Interviewer: The surface this binder covers is a stretch of helices, with leucines and isoleucines set among polar and charged side chains. It belongs to a signal transduction histidine kinase from Orientia tsutsugamushi.

The target sequence is: MENNNIEEKEKQTNLCSRLEAGKLARINCIDSIQYIRHIVNASTVSKLNIEAKVRDKGLNSDSEITKVLTDTSMLVDNLRDHLNDIIFYLDKP

The starting minibinder, 65 residues long, is: SKEEILKRYDEISSQIDDVLDELRDLAEKQDDDGEIEIADILNEIIDTLEEAKDVYKQFIEAIFN

This is the structural model for those sequences.
Amino acid sequence: MENNNIEEKEKQTNLCSRLEAGKLARINCIDSIQYIRHIVNASTVSKLNIEAKVRDKGLNSDSEITKVLTDTSMLVDNLRDHLNDIIFYLDKP
Amino acid sequence: SKEEILKRYDEISSQIDDVLDELRDLAEKQDDDGEIEIADILNEIIDTLEEAKDVYKQFIEAIFN
């Protein structure tokens, strides 16, 4: 009897903790994704200025910054897409 | 679908590490070249992405562990 009550309380506590931690972690991850997106977008203006200077010098490395920021943006999109997939998974009956 | 979610997590976690390596290398090069403003922006992205990686791991663990 008491072992059953303890096990049920532990299951409820664990489930509530997991759901609450999951909600908090999702909110924090979405905030981080939005902030990274903001930084990448702001960096595009600086990148264009740098690429113009590199072209004036005739250097071929002007695309290195573009590639890294593009890879970062693709990662941010993949993170956002996967978070959405997980949300749909959790909403399934 | 749990298997699919965990497989995608592994793939994206690996991509985070790869992108962090690219960002760190580029930030070092920009700093060495005296492009401090660009290096600062890249380091800000690095710090935020490292935080996102930790939170993303916590998210997956909270759901499946």
């Amino acid at each position: 009897m008491e072992n059953n009550n303890i096990e049920e309380k532990e299951k409820q506590t664990n489930l509530c903790s997991r759901l609450e931690a999951g909600k908090l972690a999702r909110i924090n991850c979405i905030d981080s994704i939005q902030y990274i997106r903001h930084i990448v977008n702001a960096s595009t203006v600086s990148k264009l200025n740098i690429e113009a200077k590199v072209r004036d010098k005739g250097l071929n490395s002007d695309s290195e910054i573009t590639k890294v920021l593009t890879d970062t943006s693709m990662l941010v999109d993949n993170l956002r897409d996967h978070l959405n997939d997980i949300i749909f998974y959790l909403d399934k009956p | 679908s749990k298997e699919e979610i965990l497989k995608r997590y592994d793939e994206i976690s690996s991509q985070i590490d790869d992108v962090l390596d690219e960002l760190r290398d580029l930030a070092e090069k920009q700093d060495d070249d005296g492009e401090i403003e660009i290096a600062d922006i890249l380091n800000e992205i690095i710090d935020t992405l490292e935080e996102a990686k930790d939170v993303y791991k916590q998210f997956i663990e909270a759901i499946f562990n």

How do they meet?

Designer: The binder's first helix runs from target Y89 past H82 and L75 to E64, and its second returns past target I50 and I39. Every structure and binding effect we discuss is computed rather than measured. Each step is compared with the parent sequence, the best design so far.

Interviewer: Step 1 is R8Q/Q15Y/T48M. Binder R8 lies against target H82, Q15 touches target L75 and hydrogen-bonds to N78, and T48 meets target S32, Y35 and I36. What happens?

Designer: The combination is predicted to bind worse and is dropped. Y15 trades the N78 bond for one to the target's D71 backbone, while M48 sits farther along, at target I39, A42 and S43. No single edit can be blamed.

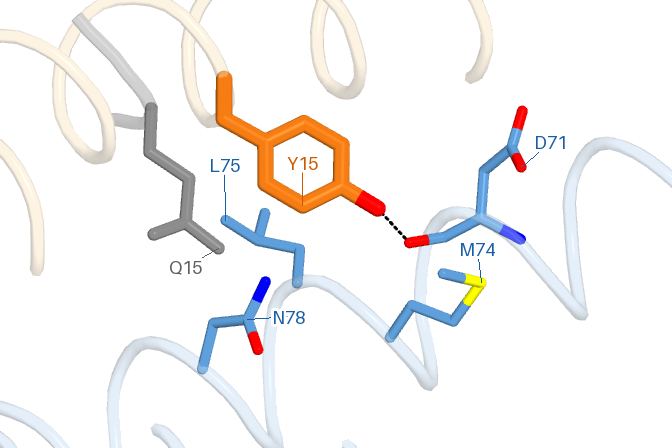
Q15Y near target D71, M74, L75 and N78, with the old side chain gray, the new one orange and target residues blue. Only one of the repeated predictions is pictured each time, with dashes for its possible hydrogen bonds; the text follows the consensus of the predictions, so the two can differ.

Interviewer: Binder Y56, on the second helix, contacts target L79 and hydrogen-bonds to H82. What about Y56Q?

Designer: It is computed to be strongly unfavorable, so tyrosine stays. The variant cannot be placed reliably, leaving its contacts unknown. Glutamine probably lacks the ring's reach and packing surface.

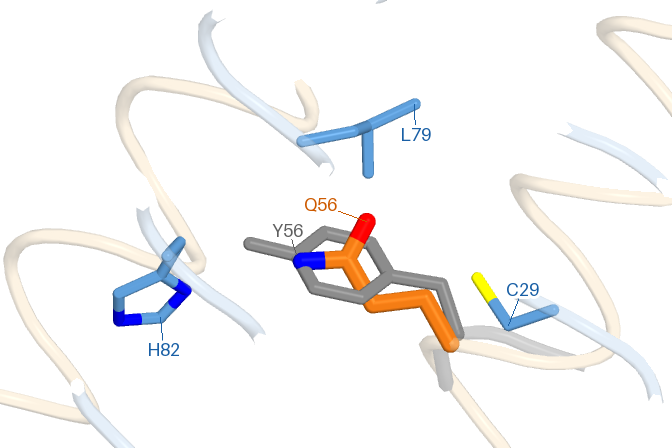
Y56Q, with the variant laid onto the parent's pose, near target C29, L79 and H82.

Interviewer: Step 3 is I12E/L23I/E44Q. Binder I12 nestles among target N78, L79 and H82, L23 meets target V68, and E44 grazes target Y35 and I39.

Designer: These edits are expected to reduce affinity. E12 only brushes target L75 and N78, I23 keeps its partner, and Q44 has no steady one. Binder I5 and Q15 lose their hydrogen bonds to the target. A charge replacing hydrophobic packing is a plausible cause, though it is not isolated.

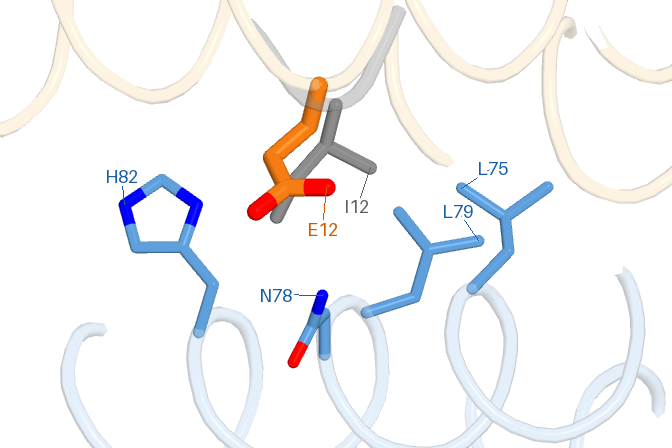
I12E among target L75, N78, L79 and H82.

Interviewer: Near the end of the second helix, binder F59 touches target R26, L83 and I86. How does F59V fare?

Designer: It is predicted to bind better and becomes the parent sequence. V59 meets target I33, while binder I41 gains target N49 and K53, and binder A52 gains target I39. The smaller side chain may let the whole helix settle differently.

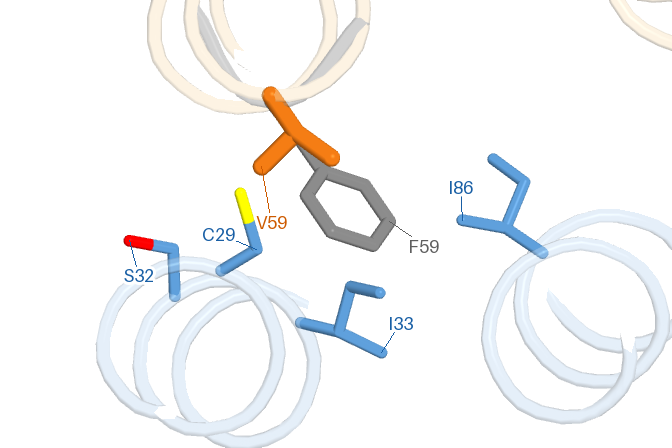
F59V, with the old binder laid onto the new pose, near target C29, S32, I33 and I86.

Interviewer: Binder I41 now rests against target S46, N49, I50 and K53. And I41L?

Designer: That edit is computed to be favorable and carries forward. Leucine has the same partners, but binder E44 gains a hydrogen bond to target S46, T48 gains target S43, and A52 loses target I39. Moving the side chain's branch point may adjust how its neighbors sit.

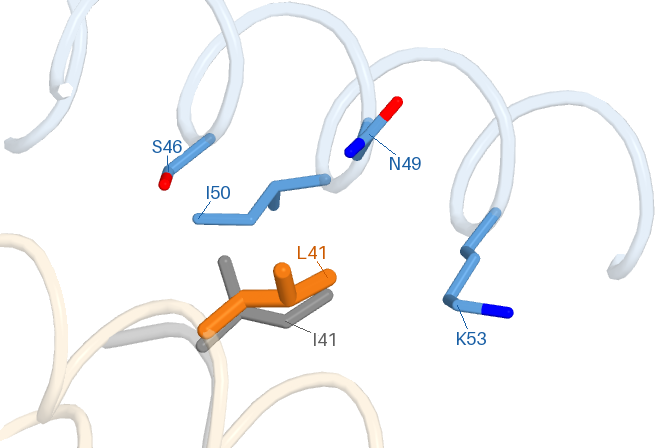
I41L beside target S46, N49, I50 and K53.

Interviewer: Step 6 is R8K/Y9F/T48Y. Binder R8 contacts target H82, Y9 skims it, and T48 now touches target I39 and S43.

Designer: Together they are expected to enhance affinity, and all three join the parent sequence. K8 and F9 behave like their predecessors, while Y48 adds target A42. Its ring may cover that patch more fully, but the credit belongs to the set.

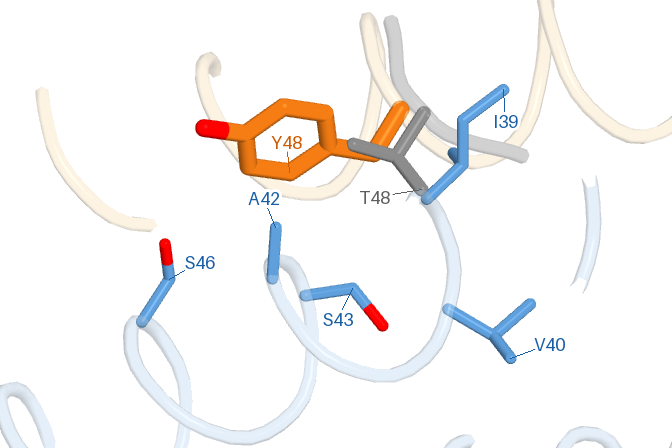
T48Y beside target I39, V40, A42, S43 and S46.

Interviewer: Binder Q15 still touches target L75 and hydrogen-bonds to N78. What does Q15D do?

Designer: Predicted binding is about the same, so Q15 stays. Aspartate loses the bond and scarcely reaches L75, and binder I12 and L49 lose some packing. That hydrogen bond appears dispensable.

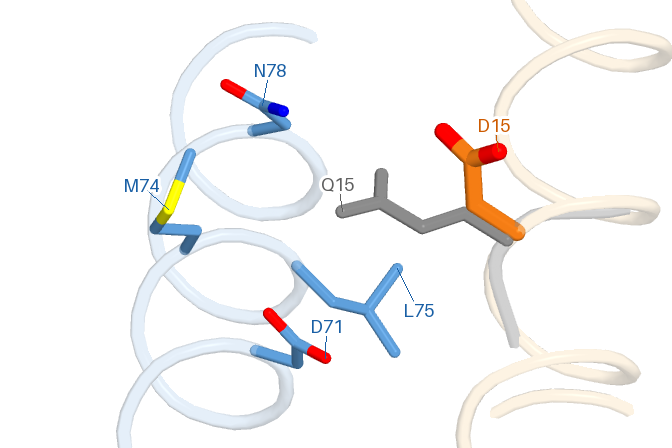
Q15D near target D71, M74, L75 and N78.

Interviewer: And V55Y, where the binder's valine lies against target S32, Y35 and I36?

Designer: It is computed to be neutral and is not kept. Tyrosine touches the same residues, suggesting room for a ring but no reward for it.

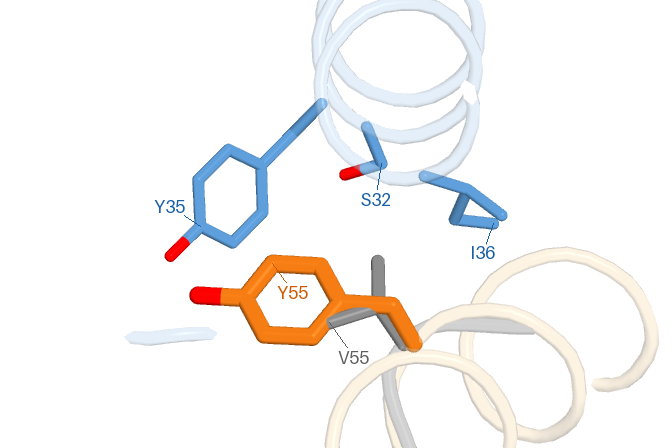
V55Y against target S32, Y35 and I36.

Interviewer: Step 9 is I5V/L41I/A52G. Binder I5 touches target Y89 and has a backbone hydrogen bond with H82. L41 now meets target N49 and I50, and A52 grazes target I36, I39 and V40.

Designer: This variant is predicted to bind worse. V5 keeps its contacts and I41 adds target S46 and K53, so contacts alone don't explain it. Undoing step 5 probably costs something, and flexible glycine may weaken the helix.

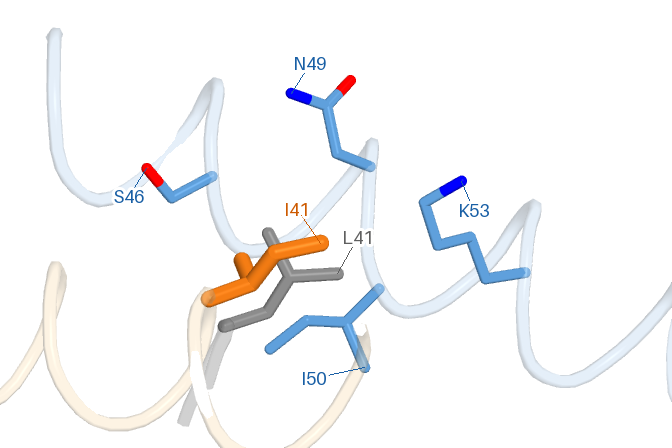
L41I among target S46, N49, I50 and K53.

Interviewer: What about E35D/L41I/Y48D? Binder E35, in the loop, forms a salt bridge with target K57. L41 meets target N49 and I50, and Y48 covers target I39, A42 and S43.

Designer: The set is computed to be unfavorable. D35 keeps the bridge but loses its packing, I41 again adds target S46 and K53, and D48 retains only target I39. Binder E44 also loses its bond to target S46. A short, charged side chain may suit the I39 patch poorly, though the other edits could contribute.

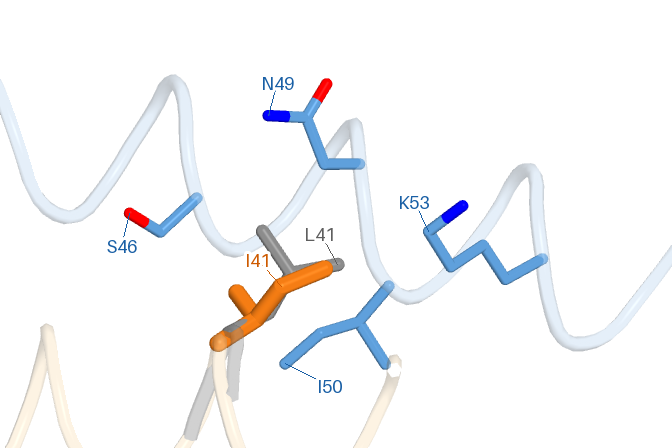
L41I with target S46, N49, I50 and K53.

Interviewer: Binder K29, late in the first helix, forms a salt bridge with target E64. What follows from K29E?

Designer: Expected affinity hardly changes, and K29 stays. The bridge gives way to neighboring negative charges, so the contacts don't account for this result. Water may screen the pair.

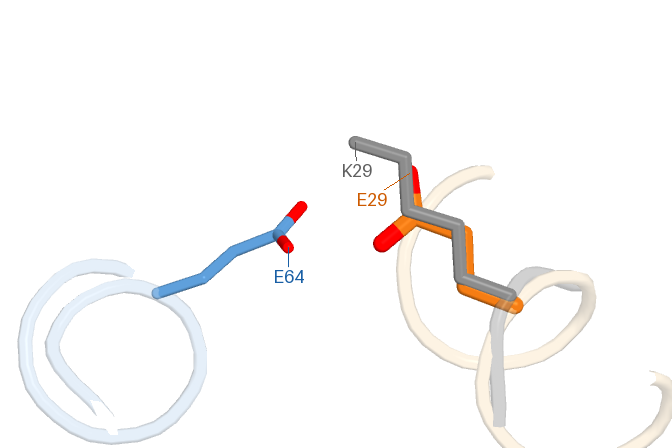
K29E beside target E64.

Interviewer: Step 12 is L23F. The binder's leucine rests on target V68.

Designer: It is expected to reduce affinity. F23 keeps V68 and adds target T72, but binder V19, E22 and L26 lose contact with target T72, V68 and E64, respectively. The ring seems to crowd its neighbors off the surface.

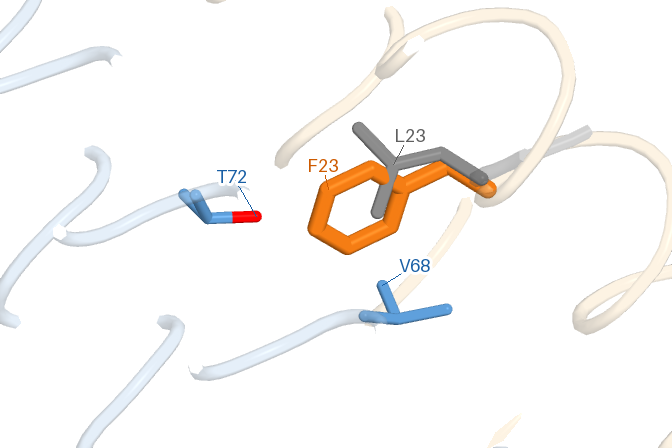
L23F against target V68 and T72.

Interviewer: Consider F9Y/Q15K/Y48N. Binder F9 skims target H82, Q15 engages target L75 and N78, and Y48 covers target I39, A42 and S43.

Designer: That trio is predicted to bind worse. Y9 still skims H82, and K15 only brushes its partners. N48 keeps target I39 and hydrogen-bonds to S43 but loses A42. As in step 10, reduced coverage there is a suspect, though not an isolated one.

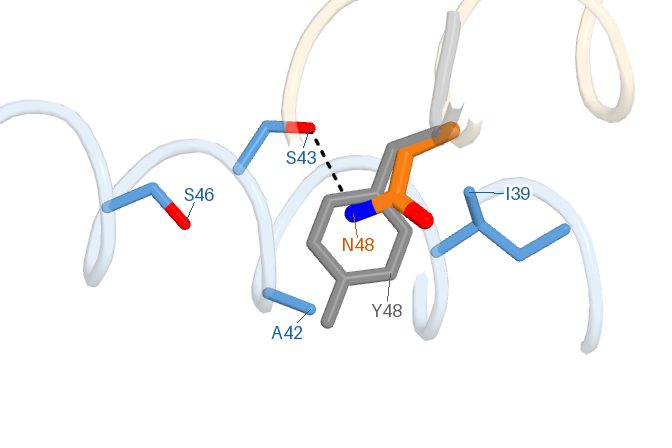
Y48N near target I39, A42, S43 and S46.

Interviewer: Step 14 is K8L/K29E/L42I. Binder K8 touches target H82, K29 pairs with target E64, and L42 meets target I50.

Designer: The computed effect is neutral, so the parent sequence stands. L8 keeps H82, E29 faces a like charge, and I42 hardly reaches I50. These positions seem tolerant, unless opposing effects cancel.

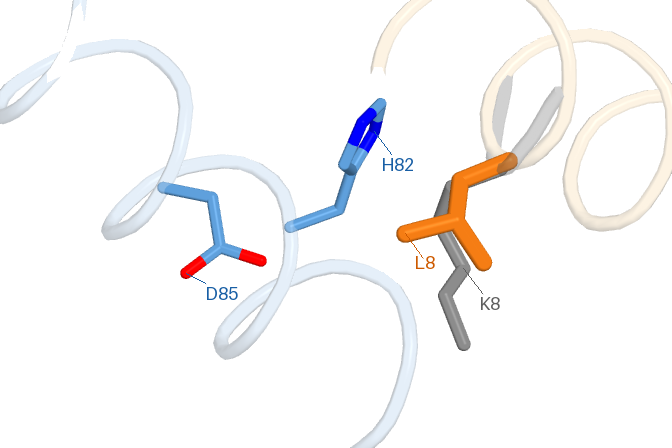
K8L near target H82 and D85.

Interviewer: Binder V19 sits against target D71, T72 and L75. How about V19Q?

Designer: It is predicted to bind about as well, and valine stays. Glutamine keeps those partners and hydrogen-bonds to target T72 and the V68 backbone. However, binder E22 loses its salt bridge to target K67, and some nearby packing goes, perhaps offsetting the gain.

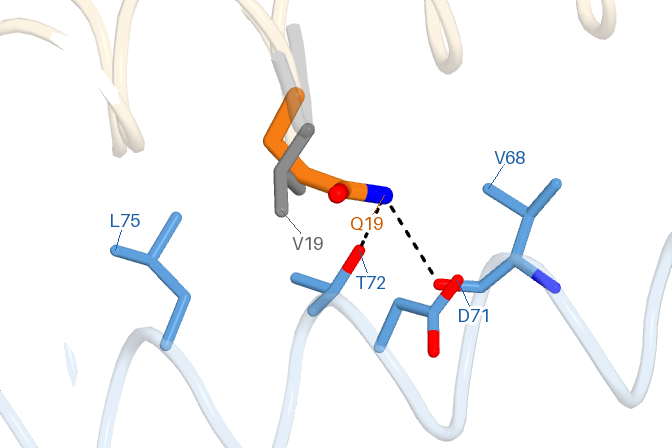
V19Q among target V68, D71, T72 and L75.

Interviewer: Binder Q30 makes glancing contact with target I65. What does Q30W bring?

Designer: No clear change in expected affinity, so it is left out. Tryptophan lies against target L59 and I65, while binder E22 loses its packing with target D71. Extra hydrophobic contact at this end apparently adds little.

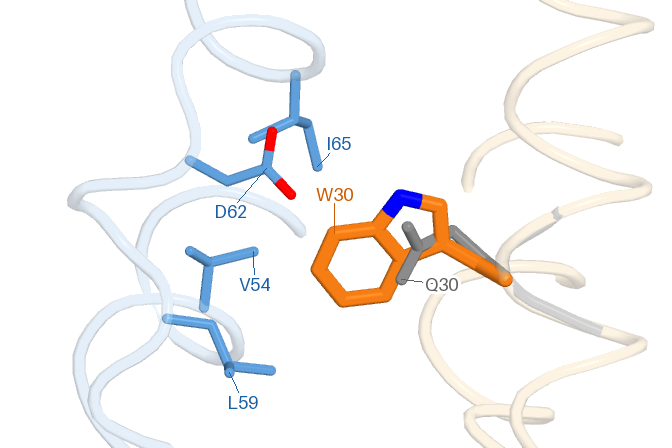
Q30W near target V54, L59, D62 and I65.

Interviewer: Step 17 is L23M/L42M/Y48M. Binder L23 touches target V68, L42 meets target I50, and Y48 covers target I39, A42 and S43.

Designer: Predicted binding stays level, and none is adopted. M23 and M48 preserve those contacts, while M42 switches to target I65. Flexible methionine may fit where phenylalanine crowds at 23, and stand in for tyrosine's surface at 48.

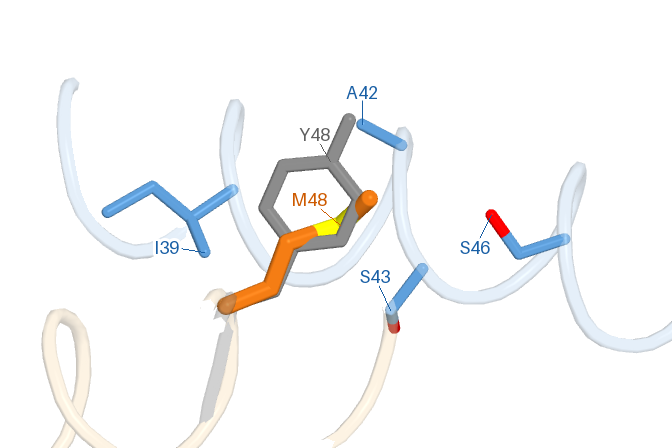
Y48M beside target I39, A42, S43 and S46.

Interviewer: Binder E51 touches target Y35 and I39 and hydrogen-bonds to that tyrosine. And E51I?

Designer: It is computed to be neutral, so E51 remains. Isoleucine keeps both partners without the bond, suggesting that packing suffices here.

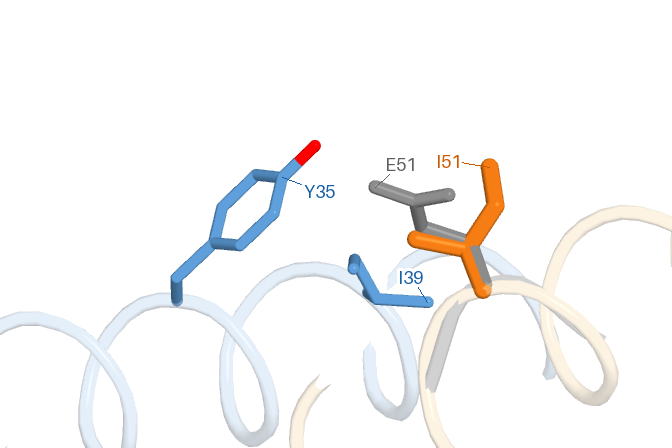
E51I against target Y35 and I39.

Interviewer: Which design comes out best overall?

Designer: The parent sequence from step 6, carrying R8K/Y9F/I41L/T48Y/F59V. It is predicted to bind far better than the start, with a confidently modelled interface.

Its sequence is: SKEEILKKFDEISSQIDDVLDELRDLAEKQDDDGEIEIADLLNEIIDYLEEAKDVYKQVIEAIFN

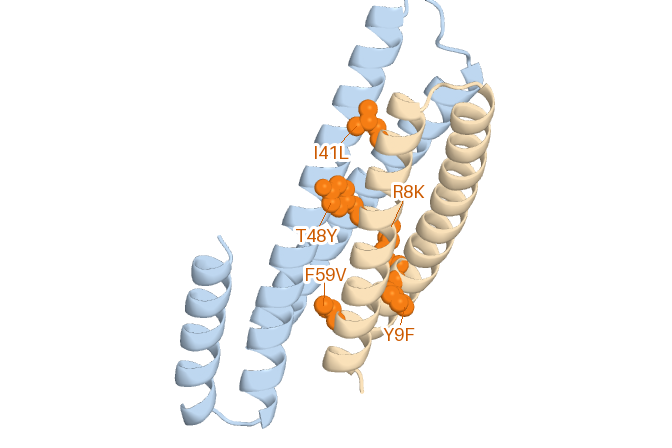
The final complex, with the target pale blue, the binder pale orange and side chains that differ from the start as orange spheres.

Interviewer: So what does this target want from a binder?

Designer: The predictions favor hydrophobic side chains sized to each site. On the binder's second helix, single edits support tyrosine at 56 against target L79 and H82, valine over phenylalanine at 59 by target C29 and I33, and leucine over isoleucine at 41 by target N49 and I50. Less directly, combined edits point to tyrosine or methionine at 48, across target I39, A42 and S43, and isoleucine at 12 by target L79.

They disfavor phenylalanine at binder 23, where leucine fits against target V68, and more tentatively a charge at 12, short polar residues at 48 and glycine at 52. The polar contacts of binder 15, 29 and 51 can each be lost at little predicted cost, and bigger rings at 30 and 55 bring no clear gain. Overall, the predictions favor keeping Y56 and letting both helices sit snugly over simply adding bulk or hydrogen bonds.